Two chains are involved, a bacterial target protein and a small three-helix binder of 88 residues.

Target, the putative PTS system fructose-specific EIIA component from Nocardioides: MTDEQQPVTTPDLVDLHCEATDQSTVVDALLGLLEGAGRLRDADACRTDLMAREAIGSTVIPGGVAIPHARTAGVDVPTVAVLRLSEPVAWSAGAGPVDVVLGLFTPAGDSDGYLKLLAALTRSVVARLPRDLRDAGSAREAAAMVQRGVGKL

Starting binder: HNELERDRRRRRRRRRRRNRRDETEDEILDELDKKFDKMFKPFEEFFKKNEKGPPNNKPPKDPEDDTITIIDQLFFKLLQQLMEALQQ

A model of the two together, with the target as the first chain:
Amino acid sequence: MTDEQQPVTTPDLVDLHCEATDQSTVVDALLGLLEGAGRLRDADACRTDLMAREAIGSTVIPGGVAIPHARTAGVDVPTVAVLRLSEPVAWSAGAGPVDVVLGLFTPAGDSDGYLKLLAALTRSVVARLPRDLRDAGSAREAAAMVQRGVGKL
Amino acid sequence: HNELERDRRRRRRRRRRRNRRDETEDEILDELDKKFDKMFKPFEEFFKKNEKGPPNNKPPKDPEDDTITIIDQLFFKLLQQLMEALQQ
Repeated sequence: MTDEQQPVTTPDLVDLHCEATDQSTVVDALLGLLEGAGRLRDADACRTDLMAREAIGSTVIPGGVAIPHARTAGVDVPTVAVLRLSEPVAWSAGAGPVDVVLGLFTPAGDSDGYLKLLAALTRSVVARLPRDLRDAGSAREAAAMVQRGVGKL
Repeated sequence: HNELERDRRRRRRRRRRRNRRDETEDEILDELDKKFDKMFKPFEEFFKKNEKGPPNNKPPKDPEDDTITIIDQLFFKLLQQLMEALQQ
């Protein structure tokens, strides 16, 4: 009963003081959060699939947010990792700077869940989520904000 | 005495300006919400015809998986264009 429906974001998946300085180190930080929260099945798969998605079109949203995302065999449950960067990062050529990163990882083969989570997360990002995350005082607050935005399935 | 009144009036003006921004943002967010629903409804109907996607044996070359990648790309492009227009 207890572990059948895991939240997509927990406080362990949040870093509000991330010191990453470029896209590559942001990805390292995202994978580190997944590992520390017990969400990472295969780091190489996650990195490969995330970078493959980013290569077909930047996931930067105007207003300083990037949403790197992938369907990947590297996770077993849908997961959103949250980074608030201490300094804005140039994400890619012509894209950025960003100071809020929301990494979305969903299991391979869950196409319906993938699109629903992506839609819900982006809807929150165009609304108030980035402002609220910049003002968040704790990982618990930030995780609750994200979970409310995407947990409505 | 007069200084306290000016300070209270300045604080009221700042609060009123913040309240107007929030109300305007709520109206914009309501419009974005409707546009999201219209944008996603046809895709949601399309995926219901395929239930919850194909079996996991051969997903990479499944036409549904290619369609999902195209939808993802198109969705982000439209979203980025919308957000750029709203921030001008």

The binder's second and third helices lay across one face of the target. The middle of that face is mostly greasy: Leu115, Leu118, Ala119, Val126 and the aliphatic part of Thr122 on helices, with Ile61 and Pro62 on a nearby loop. Around it sit positive charges, Arg53, Arg71, Lys116, Arg123, Arg128 and Arg131. The starting binder answered with Phe, Leu and Ile side chains in the middle and Asp and Glu toward the edges. Its Asp72, for example, paired with target Arg53 and hydrogen-bonded to His69 and Tyr114. Structures and binding effects alike are computed estimates here, and only experiments could confirm them.

The first mutant combined two binder swaps, Phe47 to Ile and Phe75 to Asp, and was expected to hurt binding. Phe47 had rested on target Leu115, and Phe75 on Thr122. The mutant's pose was too uncertain to read new contacts from. A charged Asp in place of a greasy ring probably suited this area poorly, but the pair doesn't show which swap mattered more.

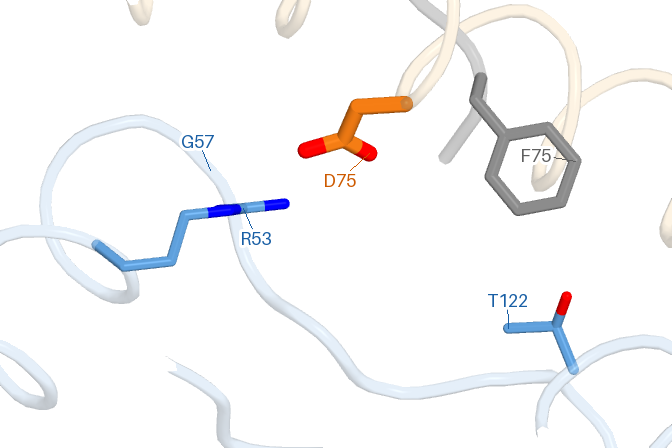
Binder Phe75 to Asp, old side chain gray and new one orange, laid onto the earlier pose beside target Arg53, Gly57 and Thr122 in blue. Here and below, any dashes link polar atoms that lie close in one sampled model; some don't hold up in repeat predictions, and the text doesn't count them.

Next came Glu25 to Met, Phe75 to Thr and Phe76 to Ser, together expected to make little difference. Glu25 gave up its salt bridge with target Arg131, and Met25 only grazed Val126 and Ala127. Thr75 still touched Thr122 and added Leu118. Phe76 had covered a broad patch from Thr59 to Thr122, whereas Ser76 kept just a hydrogen bond to Arg53. Leu29 and Leu32 gained contact with Arg123, which may have offset some of the loss.

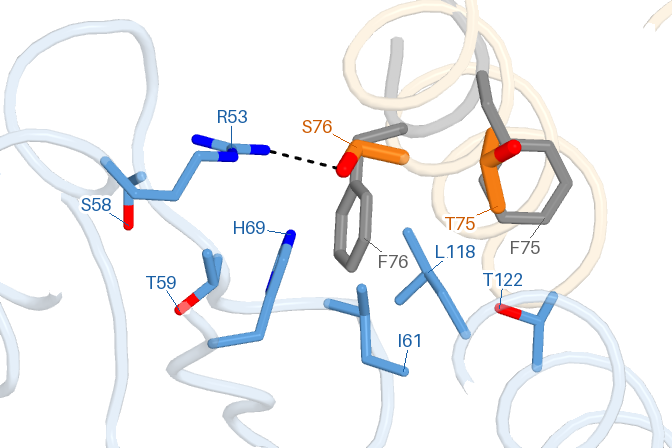
Binder Phe75 to Thr and Phe76 to Ser, near target Arg53, Ser58, Thr59, Ile61, His69, Leu118 and Thr122.

Gln87 to Gly, tried alone against the unchanged incumbent, was expected to be neutral. Gln87 had leaned on target Pro62 near the end of helix 3, and Gly, having no side chain, lost that contact. Salt bridges from Glu25 and Asp22's neighbor Asp26 to the target's arginines also dropped out. The prediction suggests that this contact with Pro62 was worth little.

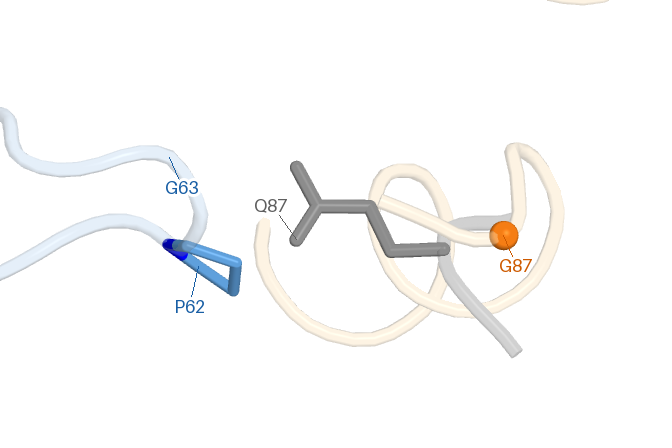
Binder Gln87 to Gly, near target Pro62 and Gly63.

A mutant with Asp22 to Asn, Phe40 to Tyr and Leu79 to Glu was expected to hurt. In the incumbent, Asp22 paired with target Arg131, Phe40 sat on Ala119, and Leu79 filled a greasy spot between Ile61, Thr122 and Val126. No dependable pose emerged for the mutant. Placing a negative charge at 79 is a likely problem, though the other two swaps may have contributed.

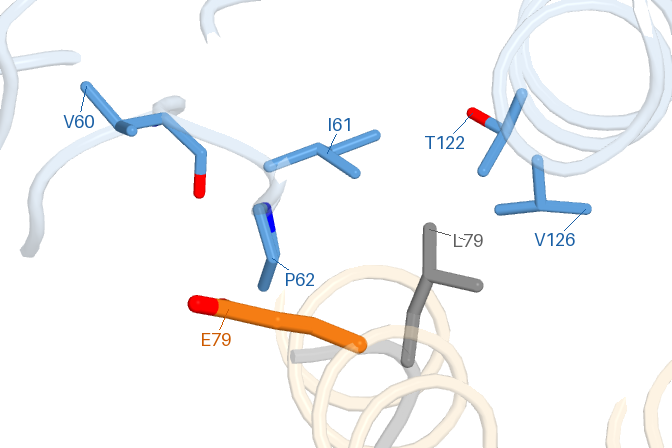
Binder Leu79 to Glu, near target Val60, Ile61, Pro62, Thr122 and Val126.

Phe36 to Gln, a single swap, was expected to leave binding about where it was. Phe36 had touched target Thr122 and Arg123. Gln36 moved its contact to Ala119 and hydrogen-bonded to that residue's backbone. The new polar contact may have made up for the lost ring, even as the salt bridges from Asp26 and Asp37 disappeared.

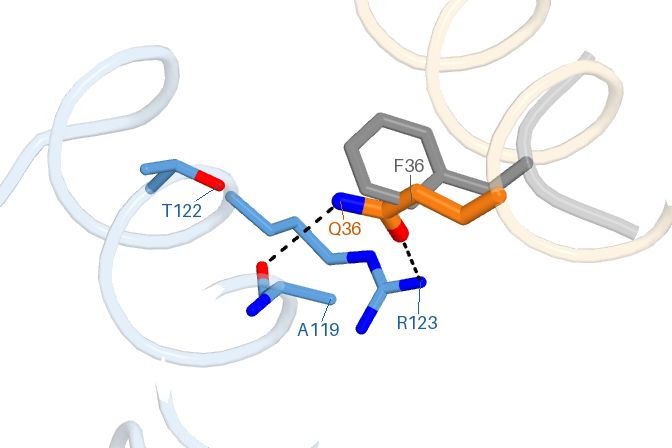
Binder Phe36 to Gln, with the old binder laid onto the new pose, near target Ala119, Thr122 and Arg123.

With Phe43 to Tyr and Glu64 to Ile, the mutant was expected to help, and both swaps were carried forward. Neither position had held a lasting target contact before. Afterward Ile64 lightly touched Ser111, while Tyr43 still had no stable partner. Elsewhere, Ile28 reached Val126 and Phe36 shifted to Leu115. These modest changes don't clearly explain the gain, nor do they separate the two swaps.

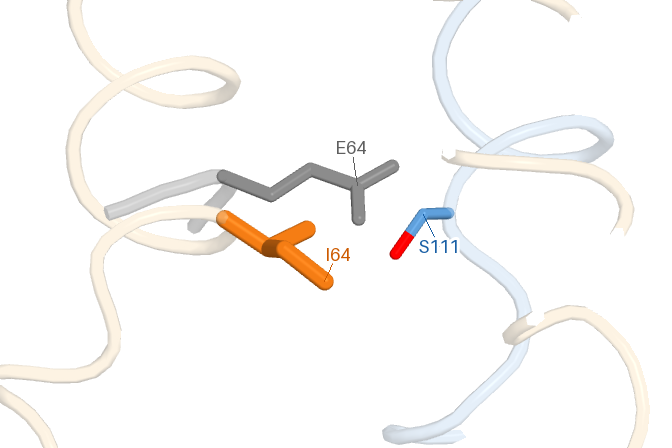
Binder Glu64 to Ile, near target Ser111.

On this new incumbent, Ile28 to Met, Phe36 to Glu and Leu79 to Val were together expected to hurt. Met28 kept its contact with target Val126, and Val79 kept Ile61 and Thr122. Glu36 fared differently: where Phe36 had covered Leu115, Lys116 and Ala119, it only brushed Ala119. Lost greasy contact at 36 is the most visible candidate, but the trio leaves this unproven.

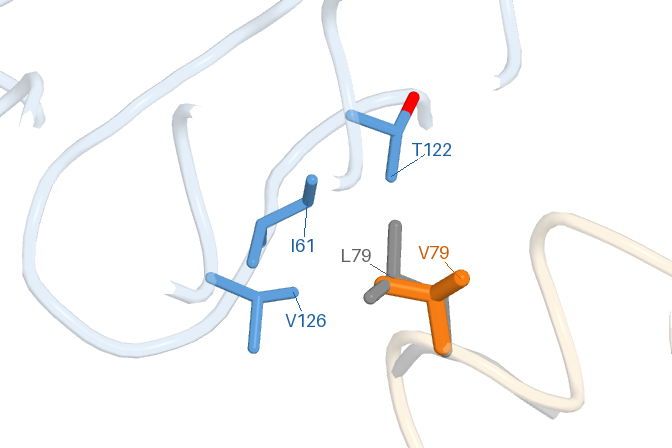
Binder Leu79 to Val, near target Ile61, Thr122 and Val126.

Glu44 to Phe, alone, was expected to hurt. Glu44 had formed a salt bridge with target Lys116, a natural match of opposite charges. Phe cannot supply that negative charge, which may account for the drop, although the mutant's pose was too unsure to show where the ring went.

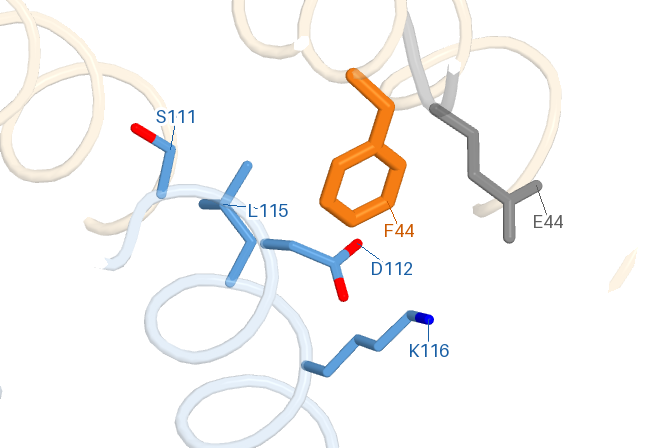
Binder Glu44 to Phe, laid onto the earlier pose, near target Ser111, Asp112, Leu115 and Lys116.

Phe36 to Met and Asn50 to Tyr formed the next mutant, also expected to hurt. Met36 kept target Ala119 but let go of Leu115 and Lys116, and Tyr50 lost the slight touch Asn50 had made with Gly109. The thinner contact at 36 may have contributed, but the two swaps can't be told apart.

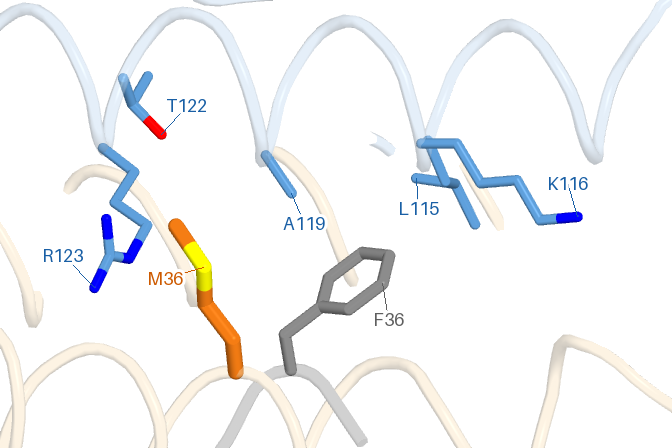
Binder Phe36 to Met, near target Leu115, Lys116, Ala119, Thr122 and Arg123.

Another pair, Glu25 to Asp and Asn50 to Leu, was expected to hurt as well. Asp25 preserved the salt bridge with target Arg131, and Asp22 even gained one with Arg128. Leu50, however, lost the faint contact with Gly109, and Ile71 came away from Leu115. The retained charges leave the result without a clear explanation.

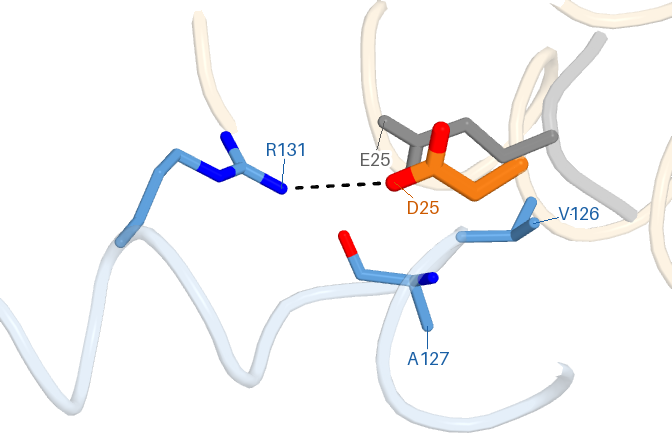
Binder Glu25 to Asp, near target Val126, Ala127 and Arg131.

Three swaps on helix 3, Ile68 to Thr, Phe75 to Leu and Phe76 to Met, were together expected to help, and all three joined the incumbent. Thr68 held on to target Ser111, Tyr114 and Leu115, added Arg71, and hydrogen-bonded to Ser111. Leu75 exchanged Thr122 for Leu118 while keeping Ala119. Met76 still covered Thr59, Ile61 and His69. A small residue able to both touch and hydrogen-bond probably suited the mixed surface at 68, but the credit belongs to the trio.

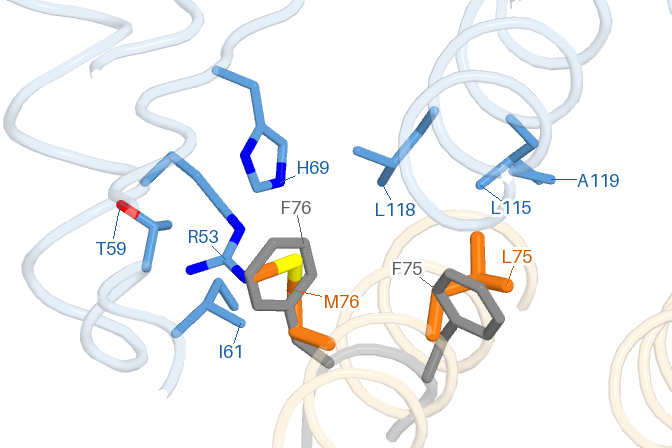
Binder Phe75 to Leu and Phe76 to Met, near target Arg53, Thr59, Ile61, His69, Leu115, Leu118 and Ala119.

Leu32 to Met, by itself, was expected to help and became part of the incumbent. Leu32 had touched target Arg123 and Val126, and Met32 kept both while adding Thr122. Its longer, flexible and still greasy side chain likely allowed the wider reach.

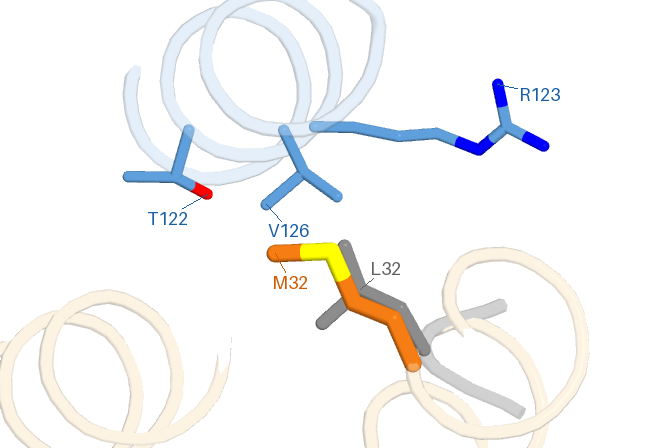
Binder Leu32 to Met, near target Thr122, Arg123 and Val126.

Glu44 to Phe returned on the updated incumbent and was expected to hurt badly. This time Glu44 had no lasting contact to lose, and Phe44 did lie against target Lys116. Meanwhile, Tyr43 lost its contact with Asp112, including a hydrogen bond to that residue's backbone. A greasy ring seems a poor substitute for a negative charge near a lysine, though the size of the drop isn't fully explained.

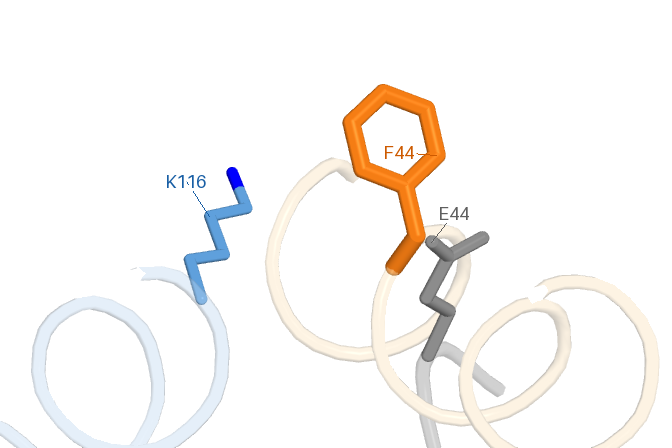
Binder Glu44 to Phe, near target Lys116.

Phe36 to Gln then reappeared, paired with Gln80 to Thr. The mutant was expected to help, and both swaps were kept. Gln36 stayed on target Ala119, hydrogen-bonded to its backbone and gained another hydrogen bond to Thr122. Thr80 retained the contact with Pro62. The added polar contacts at 36 may have helped, but Thr80's share is unknown.

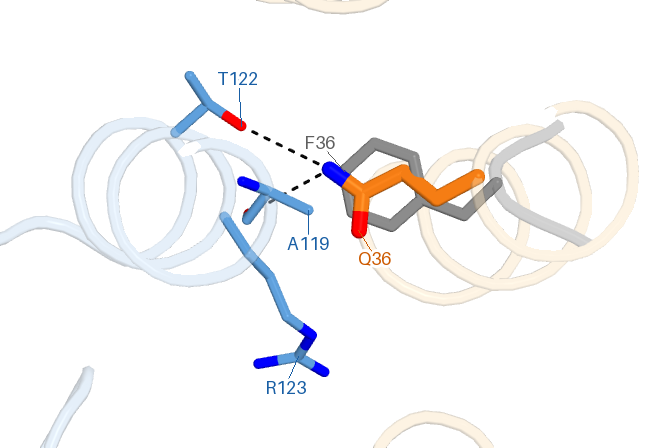
Binder Phe36 to Gln, near target Ala119, Thr122 and Arg123.

Glu25 to Asp, Thr68 to Tyr and Met76 to Thr made a mutant expected to hurt badly. Asp25 lost touch with target Arg128. Tyr68 gave up Tyr114 and the hydrogen bond to Ser111, and Thr76 exchanged its contacts with Thr59 and His69 for a hydrogen bond to Arg53. Binder Arg18 also ended up near Arg128, like charge facing like. Any of these losses could matter, and the trio doesn't rank them.

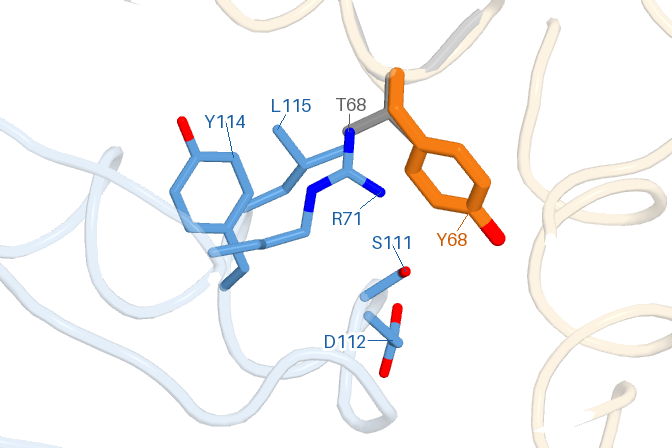
Binder Thr68 to Tyr, near target Arg71, Ser111, Asp112, Tyr114 and Leu115.

Arg21 to Glu was expected to change little, so the incumbent stayed. Neither side chain held a lasting target contact. Neighboring Asp22 gained a salt bridge with target Arg128, but this brought no clear predicted benefit.

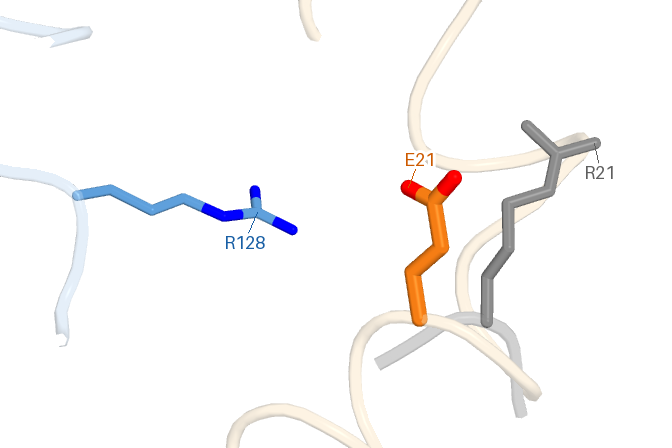
Binder Arg21 to Glu, near target Arg128.

That left the incumbent from the Gln36 and Thr80 mutant as the best design overall, expected to bind far better than the starting one, with a confidently predicted interface.

Final binder: HNELERDRRRRRRRRRRRNRRDETEDEILDEMDKKQDKMFKPYEEFFKKNEKGPPNNKPPKDPIDDTTTIIDQLLMKLLTQLMEALQQ

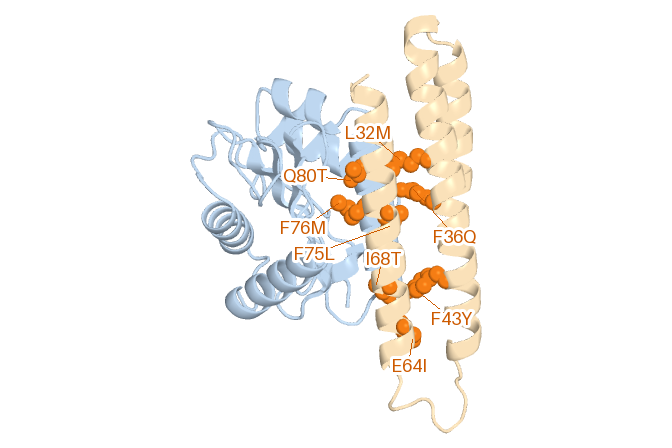
The whole final complex, target pale blue and binder pale orange, with side chains that differ from the start shown as orange spheres.

What does this target want from a binder? The predictions favor a greasy core from helices 2 and 3. Position 32 gives the cleanest lesson: Met, swapped in alone, outdid Leu beside Thr122, Arg123 and Val126. Leu75 and Met76 belong to a favored trio, and Leu79 sits against Ile61, Thr122 and Val125. Charge at 75 or 79 appeared only in mutants expected to hurt, so it is best avoided, with the caution that other swaps came along.

Some spots want polarity within that core. Gln36 reached Ala119 and Thr122; it was neutral alone and favored alongside Thr80, while Glu and Met at 36 appeared in losing combinations. Thr68 suited Ser111 and its neighbors, whereas Tyr there belonged to a strongly disfavored trio.

Toward the edges, acids make sense opposite the target's arginines. In the final model, Asp33 paired with Arg123, Asp65 with Arg71, and Asp72 with Arg53, though none of the three was ever swapped. More charge isn't automatically better, as Glu21 showed. Keep Glu at 44: Phe was disfavored there twice, each time alone. Positions 21 and 87 look more forgiving, since their single swaps changed little. Finally, the binder's Arg11 and Arg15 still sit near target Arg123, and Arg14 near Lys152. Like charges repel, so those spots are reasonable places to look next, though no swap tested them.